Client: The surface our antibody covers on the target, a DUF3253 domain-containing protein from Paracoccus, is mostly helical, with loops at its edges and plenty of arginine and aspartate among small greasy residues. Here are the two sequences.
Target: MPALLEDPARCRHAQPSRHLRALRRGPGVNDDDLRGAILARVAGLRAGTSLCPSQVARDLAEDWRPLMTPLRRVALEMAGQGRIAVTQKGRPAGPDPRGPIRLGRV
Starting antibody, heavy and light variable domains: VH: QVQLVQSGAEVKKPGSSVKVSCKASGGNFSTYFISWVRQAPGQGLEWMGRIITIIDRANYAQKFQGRVTITADKSTSTAYMELSSLRSEDTAVYYCARIMPHSKDDDGGGAHNVWGQGTAVTVSS VL: DIQMTQSPSSLSASVGDRVTITCRASQSISDYLSWYQQKPGKAPKLLIYAASSLQSGVPSRFSGSGSGTDFTLTITSLQPEDFATYYCQQSFSLSWTFGQGTKVEIK

Predicted starting complex, target first:
């Protein structure tokens, strides 16, 4: 069970879709909301664990997929600032990673 | 560890409002997700809504949209639920509950692992 | 909203019996399913999260299984303290829902 949760295939929701970019999202979730929601989820993690970014998006909206693109951007910015860890397959992600990412504690 | 203590029982008239408090102790309240769940006499559990305290963002069950307001005061580590336009059908025990922080698994974090003791609200003329 | 339907609504069983309670979601919820026990006059208690993960302090006779739409809570050797009502709850969507409950009575 735990090894499957670290599998990039199980976090396929982390990838933005073309449909998400086509939808104009009006209200209610700005970058500060994304940062706060990321911090709330990451703060609860045990050392050495991680979570899928889609969990944060699902916390914020019923139609959550449009949030994935800005969420990924904000998460990578926060990782660059040392506020959170962003990993792929348990290793630190580079500045412009391809494929699914995971969010963790520093 | 984390405890949630709720305000005392209330008796209300139809058409009025009730505001129930839920004070957290232990842990870091600003990182909590707090749900409100009610249970009418002899009935099941009914989820009303949830707040993400750090960003002060609440979401509500459709049934309660427009009548319920969930808020948090980080300075007092207290969440609130206010239900307006009360009717006899709103007679219930109202619970607050904290959403479980992630364990070792990426498990969706919507399980309620800490519950307040409940607040009985009676709506009668 | 995602509807959660439990079966049966109630059951009676003897100490030592294996008891199975089912929960069906109106659409796939992956493994975003938790189970609760509630005794009269008490707040609910978390038993199972993520469909099959046992909460700390819960006896190992409780187990959960399933993913997608069909989920099961099993008590492998019913004890007198297991007289209670059991609820499932989905956390897949923004709006969470409980099942209607299953009352377990000890004969």
């Amino acid at each position: 069970m735990p090894a499957l949760l670290e599998d990039p295939a199980r976090c396929r929701h982390a990838q933005p879709s073309r449909h998400l970019r086509a939808l104009r999202r009006g209200p209610g979730v700005n970058d500060d909301d994304l940062r706060g929601a990321i911090l709330a989820r990451v703060a609860g993690l045990r050392a050495g664990t991680s979570l899928c970014p889609s969990q944060v998006a699902r916390d914020l909206a019923e139609d959550w997929r449009p949030l994935m693109t800005p969420l990924r951007r904000v998460a990578l910015e926060m990782a660059g600032q040392g506020r959170i860890a962003v990993t792929q397959k348990g290793r630190p992600a580079g500045p412009d990673p391809r494929g699914p990412i995971r969010l963790g504690r520093v | 560890q984390v405890q949630l203590v709720q305000s005392g029982a209330e008796v209300k008239k139809p058409g009025s409002s009730v505001k129930v408090s839920c004070k957290a102790s232990g842990g870091n309240f600003s990182t909590y997700f707090i749900s409100w769940v009610r249970q009418a006499p002899g009935q099941g559990l009914e989820w009303m809504g949830r707040i993400i305290t750090i960003i002060d963002r609440a979401n509500y069950a459709q049934k309660f949209q427009g009548r319920v307001t969930i808020t948090a005061d980080k300075s007092t580590s207290t969440a609130y639920m206010e239900l307006s336009s009360l009717r006899s059908e709103d007679t219930a025990v109202y619970y607050c509950a904290r959403i479980m922080p992630h364990s070792k698994d990426d498990d969706g974090g919507g399980a309620h692992n800490v519950w307040g003791q409940g607040t009985a609200v009676t709506v009668s003329s | 909203d995602i509807q959660m339907t439990q079966s049966p609504s109630s059951l009676s069983a003897s100490v030592g019996d294996r008891v199975t309670i089912t929960c069906r979601a109106s659409q796939s919820i992956s493994d975003y399913l938790s189970w609760y026990q509630q005794k009269p006059g008490k707040a609910p208690k978390l038993l199972i999260y993520a469909a099959s993960s046992l909460q700390s302090g819960v006896p190992s006779r409780f187990s959960g299984s399933g993913s997608g739409t069909d989920f099961t809570l099993t008590i492998t050797s019913l004890q007198p303290e297991d007289f209670a009502t059991y609820y499932c709850q989905q956390s897949f969507s923004l709006s969470w829902t409980f099942g209607q409950g299953t009352k377990v009575e000890i004969k």
What holds them together at the outset?

Consultant: Numbering runs sequentially along each chain. On the heavy chain, Phe33 lies on target Arg41 and Asp59, Ile54 and Ile55 meet the helix around Gly36, and Arg57 bonds to the backbone of Gly28 and Leu60. In the third heavy loop, His102 rests on Leu45 and Leu51, and Asp106 pairs with Arg102. The light chain adds Tyr32 against Arg58 and Leu94 against Ala61 and Glu62. All of this is computed, not measured: models generated the interfaces, and the binding effects were predicted by scoring them.

Client: The first step is heavy F33A, in the first heavy loop. What does it do?

Consultant: It scores far below the parent, which stays as it is. Phe33 covers Arg41 and Asp59 on the target helices. With alanine there, the model settles on no trustworthy placement, so there are no new contacts to compare. The likely cost is the lost aromatic bulk.

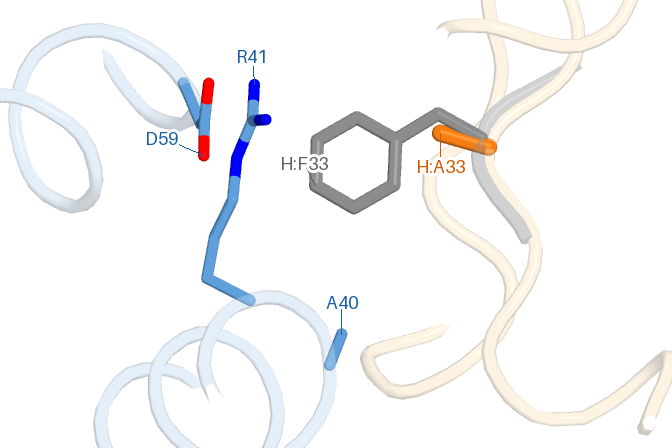
Heavy F33A laid onto the earlier pose, with the old side chain in gray, the new one in orange and target Ala40, Arg41 and Asp59 in blue. The close-ups each come from a single predicted structure, whose polar contacts are dashed; only those that persist from model to model count as bonds in the text.

Client: Now the light chain's third loop: L94K, close to target Glu62.

Consultant: This replacement is predicted to destabilize the complex severely, so the parent is kept. Lys94 still lies against Ala61 and Glu62, and its backbone gains a hydrogen bond to Glu62. Elsewhere, heavy Arg57 gains a salt bridge with Asp33 but loses its bond to the backbone of Leu60. The contacts alone don't account for so large a drop; one possible cost is putting a charge where a greasy side chain sat.

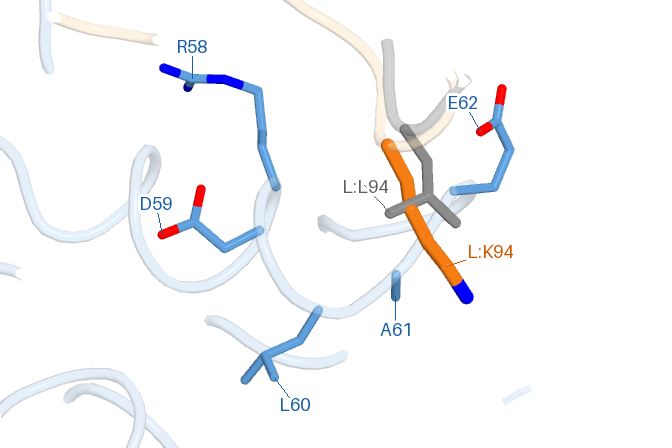
Light L94K beside target Arg58, Asp59, Leu60, Ala61 and Glu62.

Client: Another lysine, this time heavy I55K in the second loop. Ile55 sits on Asp33 and Gly36, so could a positive charge do well there?

Consultant: The prediction says no: it falls far below the parent, which is retained. No reliable arrangement emerges for Lys55, so any pairing with Asp33 remains unseen. Probably the loss of a greasy side chain at Gly36 outweighs the attraction of opposite charges.

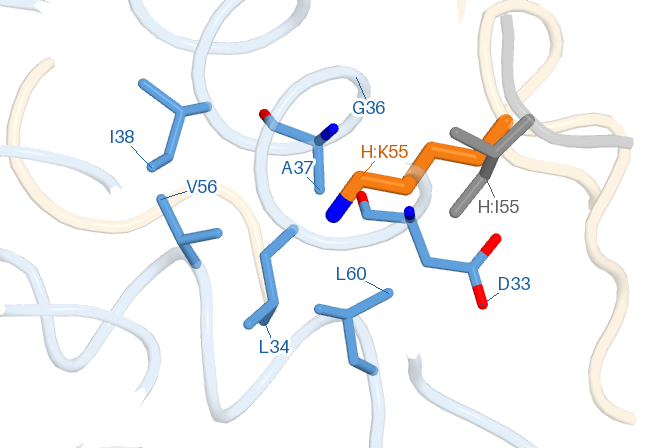
Heavy I55K laid onto the earlier pose, near target Asp33, Leu34, Gly36, Ala37, Ile38, Val56 and Leu60.

Client: Next is heavy G109Y, in the third loop, where the glycine only grazes target Arg41 and Gln55.

Consultant: The complex is predicted to be strongly destabilized, and the parent stands. The model can't place Tyr109 with any confidence. Glycine has no side chain and tyrosine has a large one, so crowding is a reasonable inference, though no dependable pose shows it.

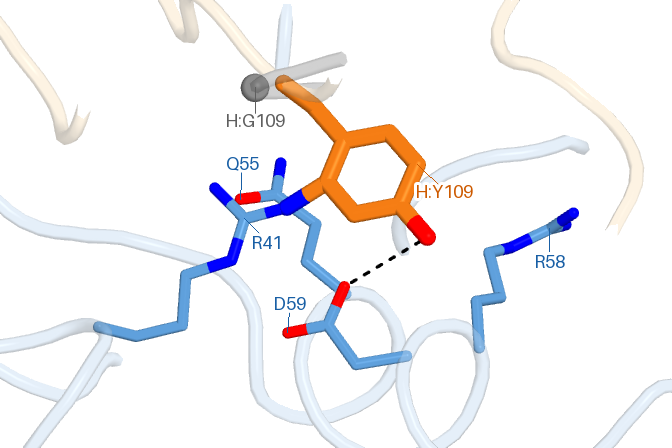
Heavy G109Y with target Arg41, Gln55, Arg58 and Asp59.

Client: Then heavy I54L, a swap between two greasy residues of equal size. Ile54 rests on Gly36.

Consultant: I54L is predicted to stabilize the complex, by a plain margin, and becomes the new parent. Leu54 moves its contact from Gly36 to Leu39 and Ala40, farther along the helix. Nearby, Ile55 exchanges Asp33 for Ala37, and light Leu94 extends to Asp59 and Leu60, while heavy Ile52 gives up Asp59. The gain may come from leucine's different shape, which finds greasier neighbors.

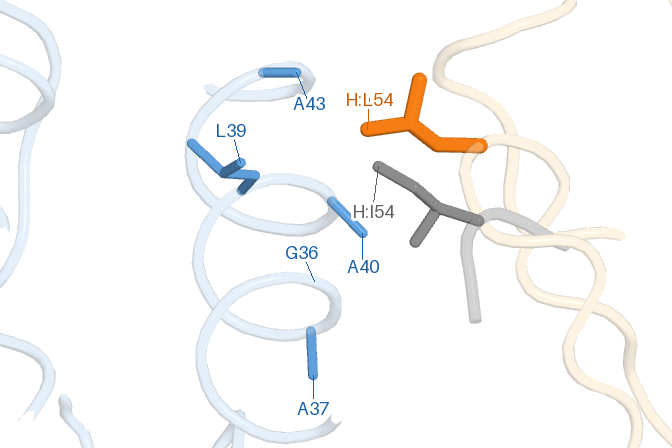
Heavy I54L with target Gly36, Ala37, Leu39, Ala40 and Ala43.

Client: From that parent, the step is heavy R57G. What is Arg57 doing at this point?

Consultant: The replacement scores far below the parent, so it goes no further. Arg57 forms a salt bridge with target Asp33 and lies against Leu60; Gly57 has no steady contact at all. Ile55 also lets go of Ala37, and light Leu94 of Asp59. A new salt bridge between heavy Asp105 and target Arg102 doesn't make up for this. Losing the positive charge opposite Asp33 is the likeliest reason.

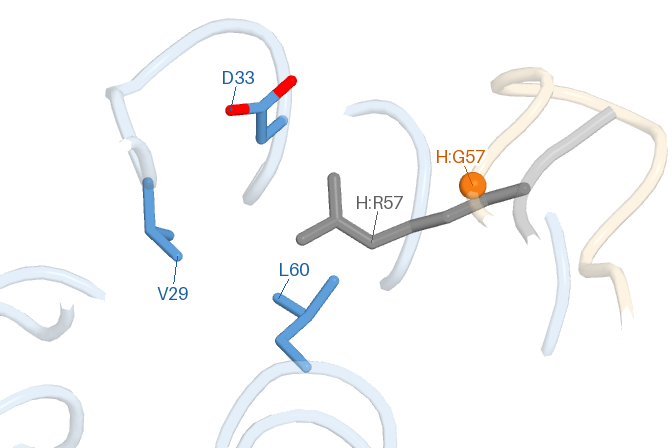
Heavy R57G with target Val29, Asp33 and Leu60.

Client: Heavy K104N comes next, in the third loop near Thr49 and Ser50.

Consultant: It scores level with the parent, which is kept. Both the old lysine and the new asparagine only brush against Thr49 and Ser50. With so little contact on either side, a flat result is unsurprising.

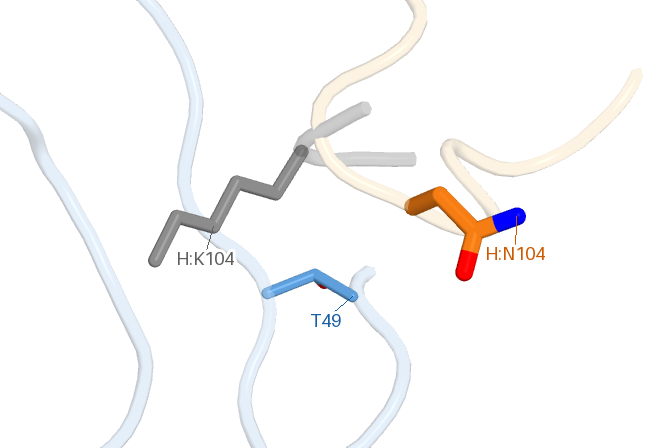
Heavy K104N, with the old binder laid onto the new pose, near target Thr49.

Client: Now two replacements together, L54I on the heavy chain and S30D on the light: L54I/S30D.

Consultant: The pair scores below the parent, clearly though not drastically, and isn't adopted. Ile54 returns to Gly36 and leaves Leu39 and Ala40, while Arg57 loses its packing on Leu60. Light residue 30 has no steady target contact as serine or as aspartate. The drop agrees with the earlier gain from leucine at 54, but the aspartate's share can't be separated out.

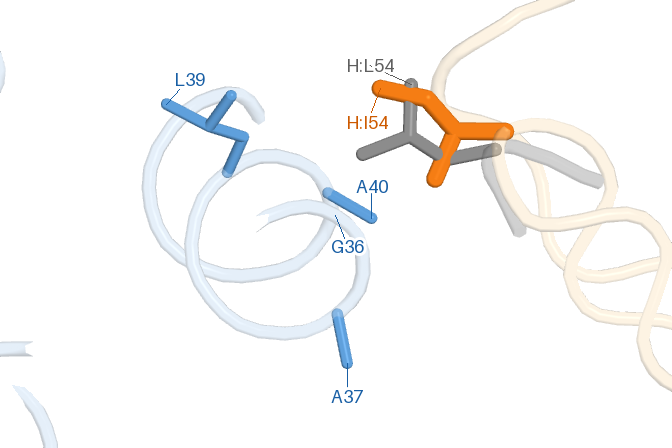
Heavy L54I, with the old binder laid onto the new pose, near target Gly36, Ala37, Leu39 and Ala40.

Client: Another pair, both on the heavy chain: F33Y/K104V. Tyrosine keeps the ring at 33 and adds a hydroxyl.

Consultant: Together they are predicted to destabilize the complex badly, and the parent remains. On paper Tyr33 looks well placed: it keeps Ala40 and Arg41 and adds both packing and a hydrogen bond to Asp59. Val104 merely skims Arg46 and Thr49. Around them, Leu54 slips from Leu39 to Gly36 and Arg57 leaves Leu60. These shifts hardly explain the size of the fall, and neither replacement can be singled out.

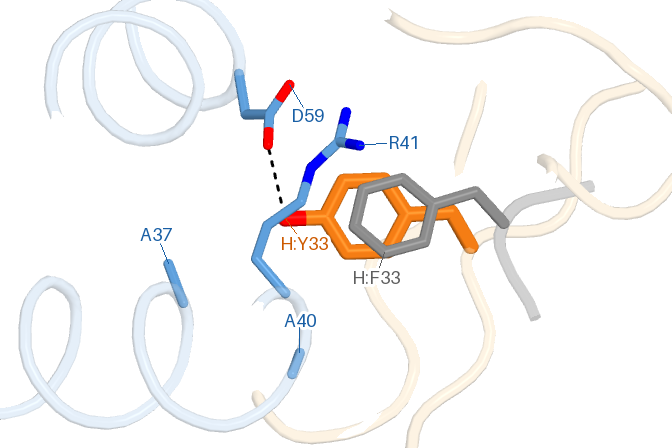
Heavy F33Y with target Ala37, Ala40, Arg41 and Asp59.

Client: The following step joins heavy R57E to light F92L, so R57E/F92L.

Consultant: It lands far below the parent and is dropped. Arg57 pairs with Asp33, and light Phe92 packs on Arg58 while its backbone bonds to the same residue. Neither new side chain gets a pose worth trusting. A glutamate facing Asp33 would set like charges against each other, a probable penalty, but the part played by F92L is unknown.

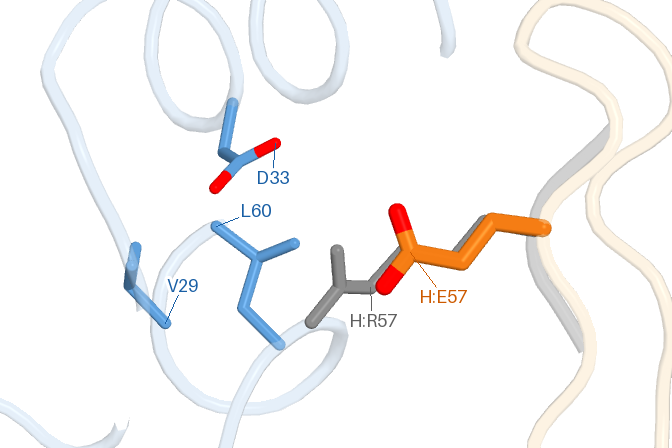
Heavy R57E laid onto the earlier pose, near target Val29, Asp33 and Leu60.

Client: Two more on the heavy chain, one in the second loop and one in the third: T53P/H102A.

Consultant: The complex is predicted to be much less stable, so the parent holds. His102 packs on Leu45 and Leu51, whereas Ala102 just grazes Leu45. Residue 53 has no steady contact before or after. The shrunken side chain at 102 is the visible loss, yet proline might also disturb its loop, so the blame stays shared.

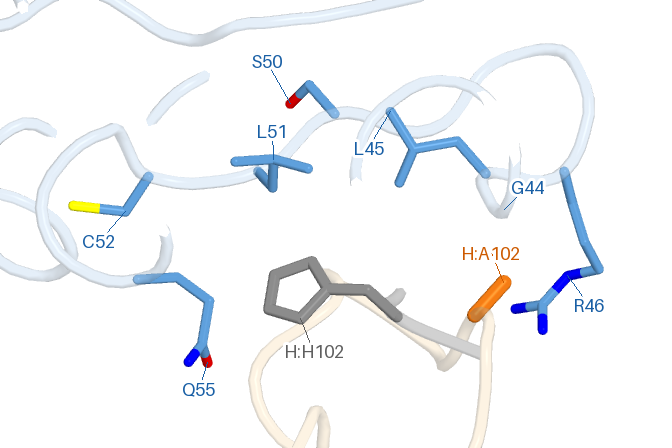
Heavy H102A with target Gly44, Leu45, Arg46, Ser50, Leu51, Cys52 and Gln55.

Client: Heavy S103Y is next to that position. Ser103 scarcely reaches Thr49.

Consultant: There is no real change in score, and the parent carries on. Tyr103 does pack on target Arg46, a contact serine lacks. Evidently an added contact needn't bring a predicted gain; the model doesn't show what offsets it.

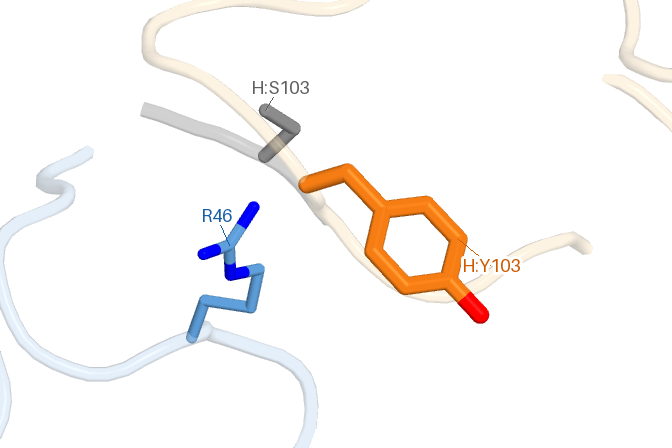
Heavy S103Y, with the old binder laid onto the new pose, near target Arg46.

Client: Back to the light chain's third loop, with S93N/L94F.

Consultant: This one scores below the parent by a plain margin and is left behind. Phe94 touches the same residues as Leu94: Asp59, Leu60, Ala61 and Glu62. Asn93 loses the faint contacts Ser93 had with Arg58 and Glu62. That is a small loss, and the contacts don't settle which replacement does the harm.

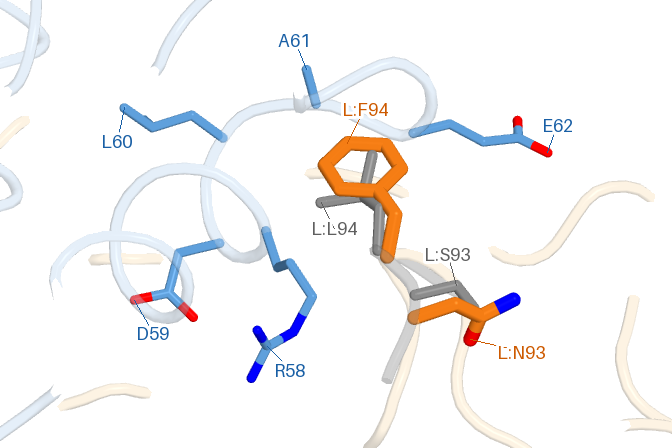
Light S93N/L94F with target Arg58, Asp59, Leu60, Ala61 and Glu62.

Client: And heavy L54F, a larger greasy side chain on the helix?

Consultant: Phe54 is predicted to destabilize the complex heavily, so leucine stays in the parent. The ring packs on Gly36 and Leu39 but gives up Ala40, and light Leu94 loses Asp59. Phenylalanine is probably too bulky for this spot.

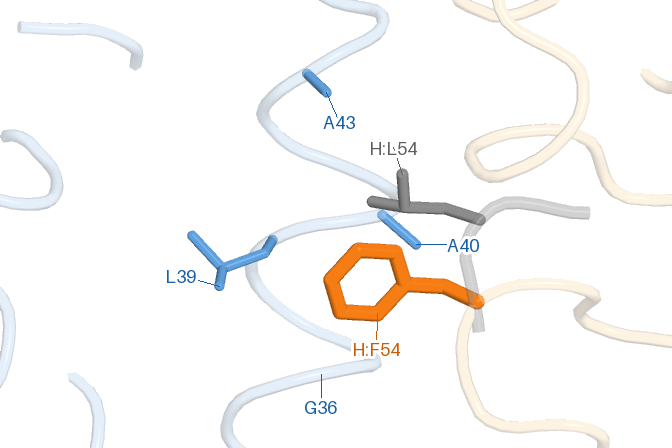
Heavy L54F with target Gly36, Leu39, Ala40 and Ala43.

Client: Then P101F in the third heavy loop with F92Y on the light chain: P101F/F92Y.

Consultant: The pair scores above the parent, plainly so, and both replacements are carried forward. Phe101 packs on target Arg41, where Pro101 only skirted Gly44 and Arg46. Light Tyr92 keeps just a slight touch on Arg58, losing the packing and the backbone hydrogen bond. The whole pose shifts: Leu54 adds Gly36, Ile55 swaps Ala37 for Asp33, and heavy Asp107 bonds to the backbone of Cys52. The new aromatic contact may help, but the two effects aren't separated.

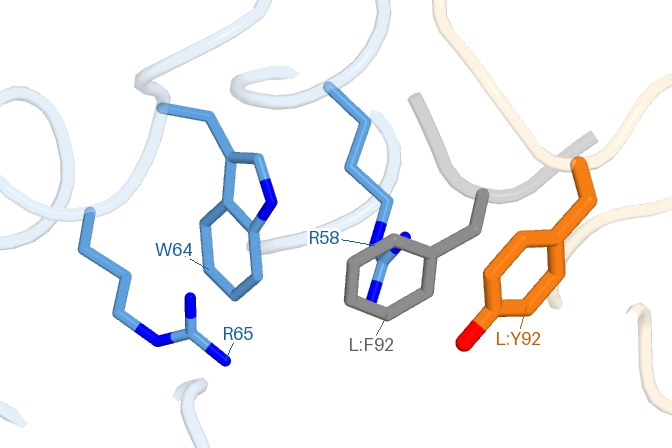
Light F92Y with target Arg58, Trp64 and Arg65.

Client: Where does that leave the design?

Consultant: That last parent is the overall best, predicted to bind far better than the starting antibody. It carries heavy I54L and P101F and light F92Y.
Final antibody: VH: QVQLVQSGAEVKKPGSSVKVSCKASGGNFSTYFISWVRQAPGQGLEWMGRIITLIDRANYAQKFQGRVTITADKSTSTAYMELSSLRSEDTAVYYCARIMFHSKDDDGGGAHNVWGQGTAVTVSS VL: DIQMTQSPSSLSASVGDRVTITCRASQSISDYLSWYQQKPGKAPKLLIYAASSLQSGVPSRFSGSGSGTDFTLTITSLQPEDFATYYCQQSYSLSWTFGQGTKVEIK

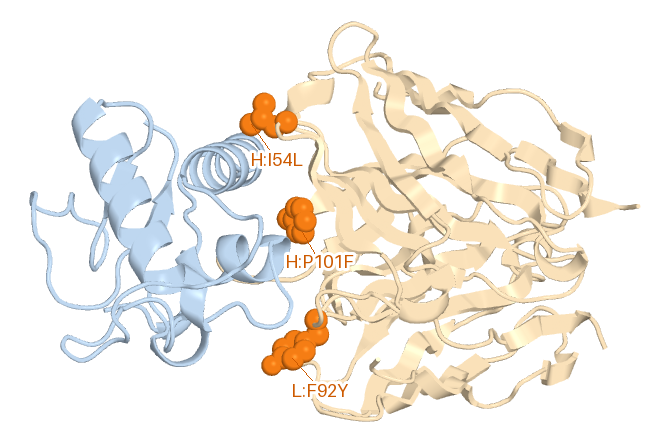
The whole final complex, with the target in pale blue, the binder in pale orange and the side chains that differ from the start as orange spheres.

Client: So what does this target want from a binder?

Consultant: The predictions favor a greasy heavy-chain patch on the target's helix. Phe at 33 is the safest choice: alanine fails alone, and tyrosine fails alongside another replacement. Position 54 wants leucine, since phenylalanine scores far lower and isoleucine trails it. Keep Ile55 too, because lysine does badly there despite nearby Asp33.

Arg57 should stay positive to pair with Asp33; glycine loses that contact, and glutamate, tested only in a pair, fares no better. In the third heavy loop, leave Gly109 small and be wary of trimming His102, though that warning comes from a joint step. Positions 103 and 104 tolerate some change but offer no demonstrated gain. Asp106 and Asp107 are modelled in salt bridges with Arg46 and Arg102, so acids look suitable there, although no step tests them.

On the light chain, keep Leu94: lysine is strongly disfavored, and phenylalanine arrives only with a second change. Phe101 and light Tyr92 are best kept together until each is tried alone. Above all, don't judge a replacement by its contacts alone, as several that keep or add them still score lower.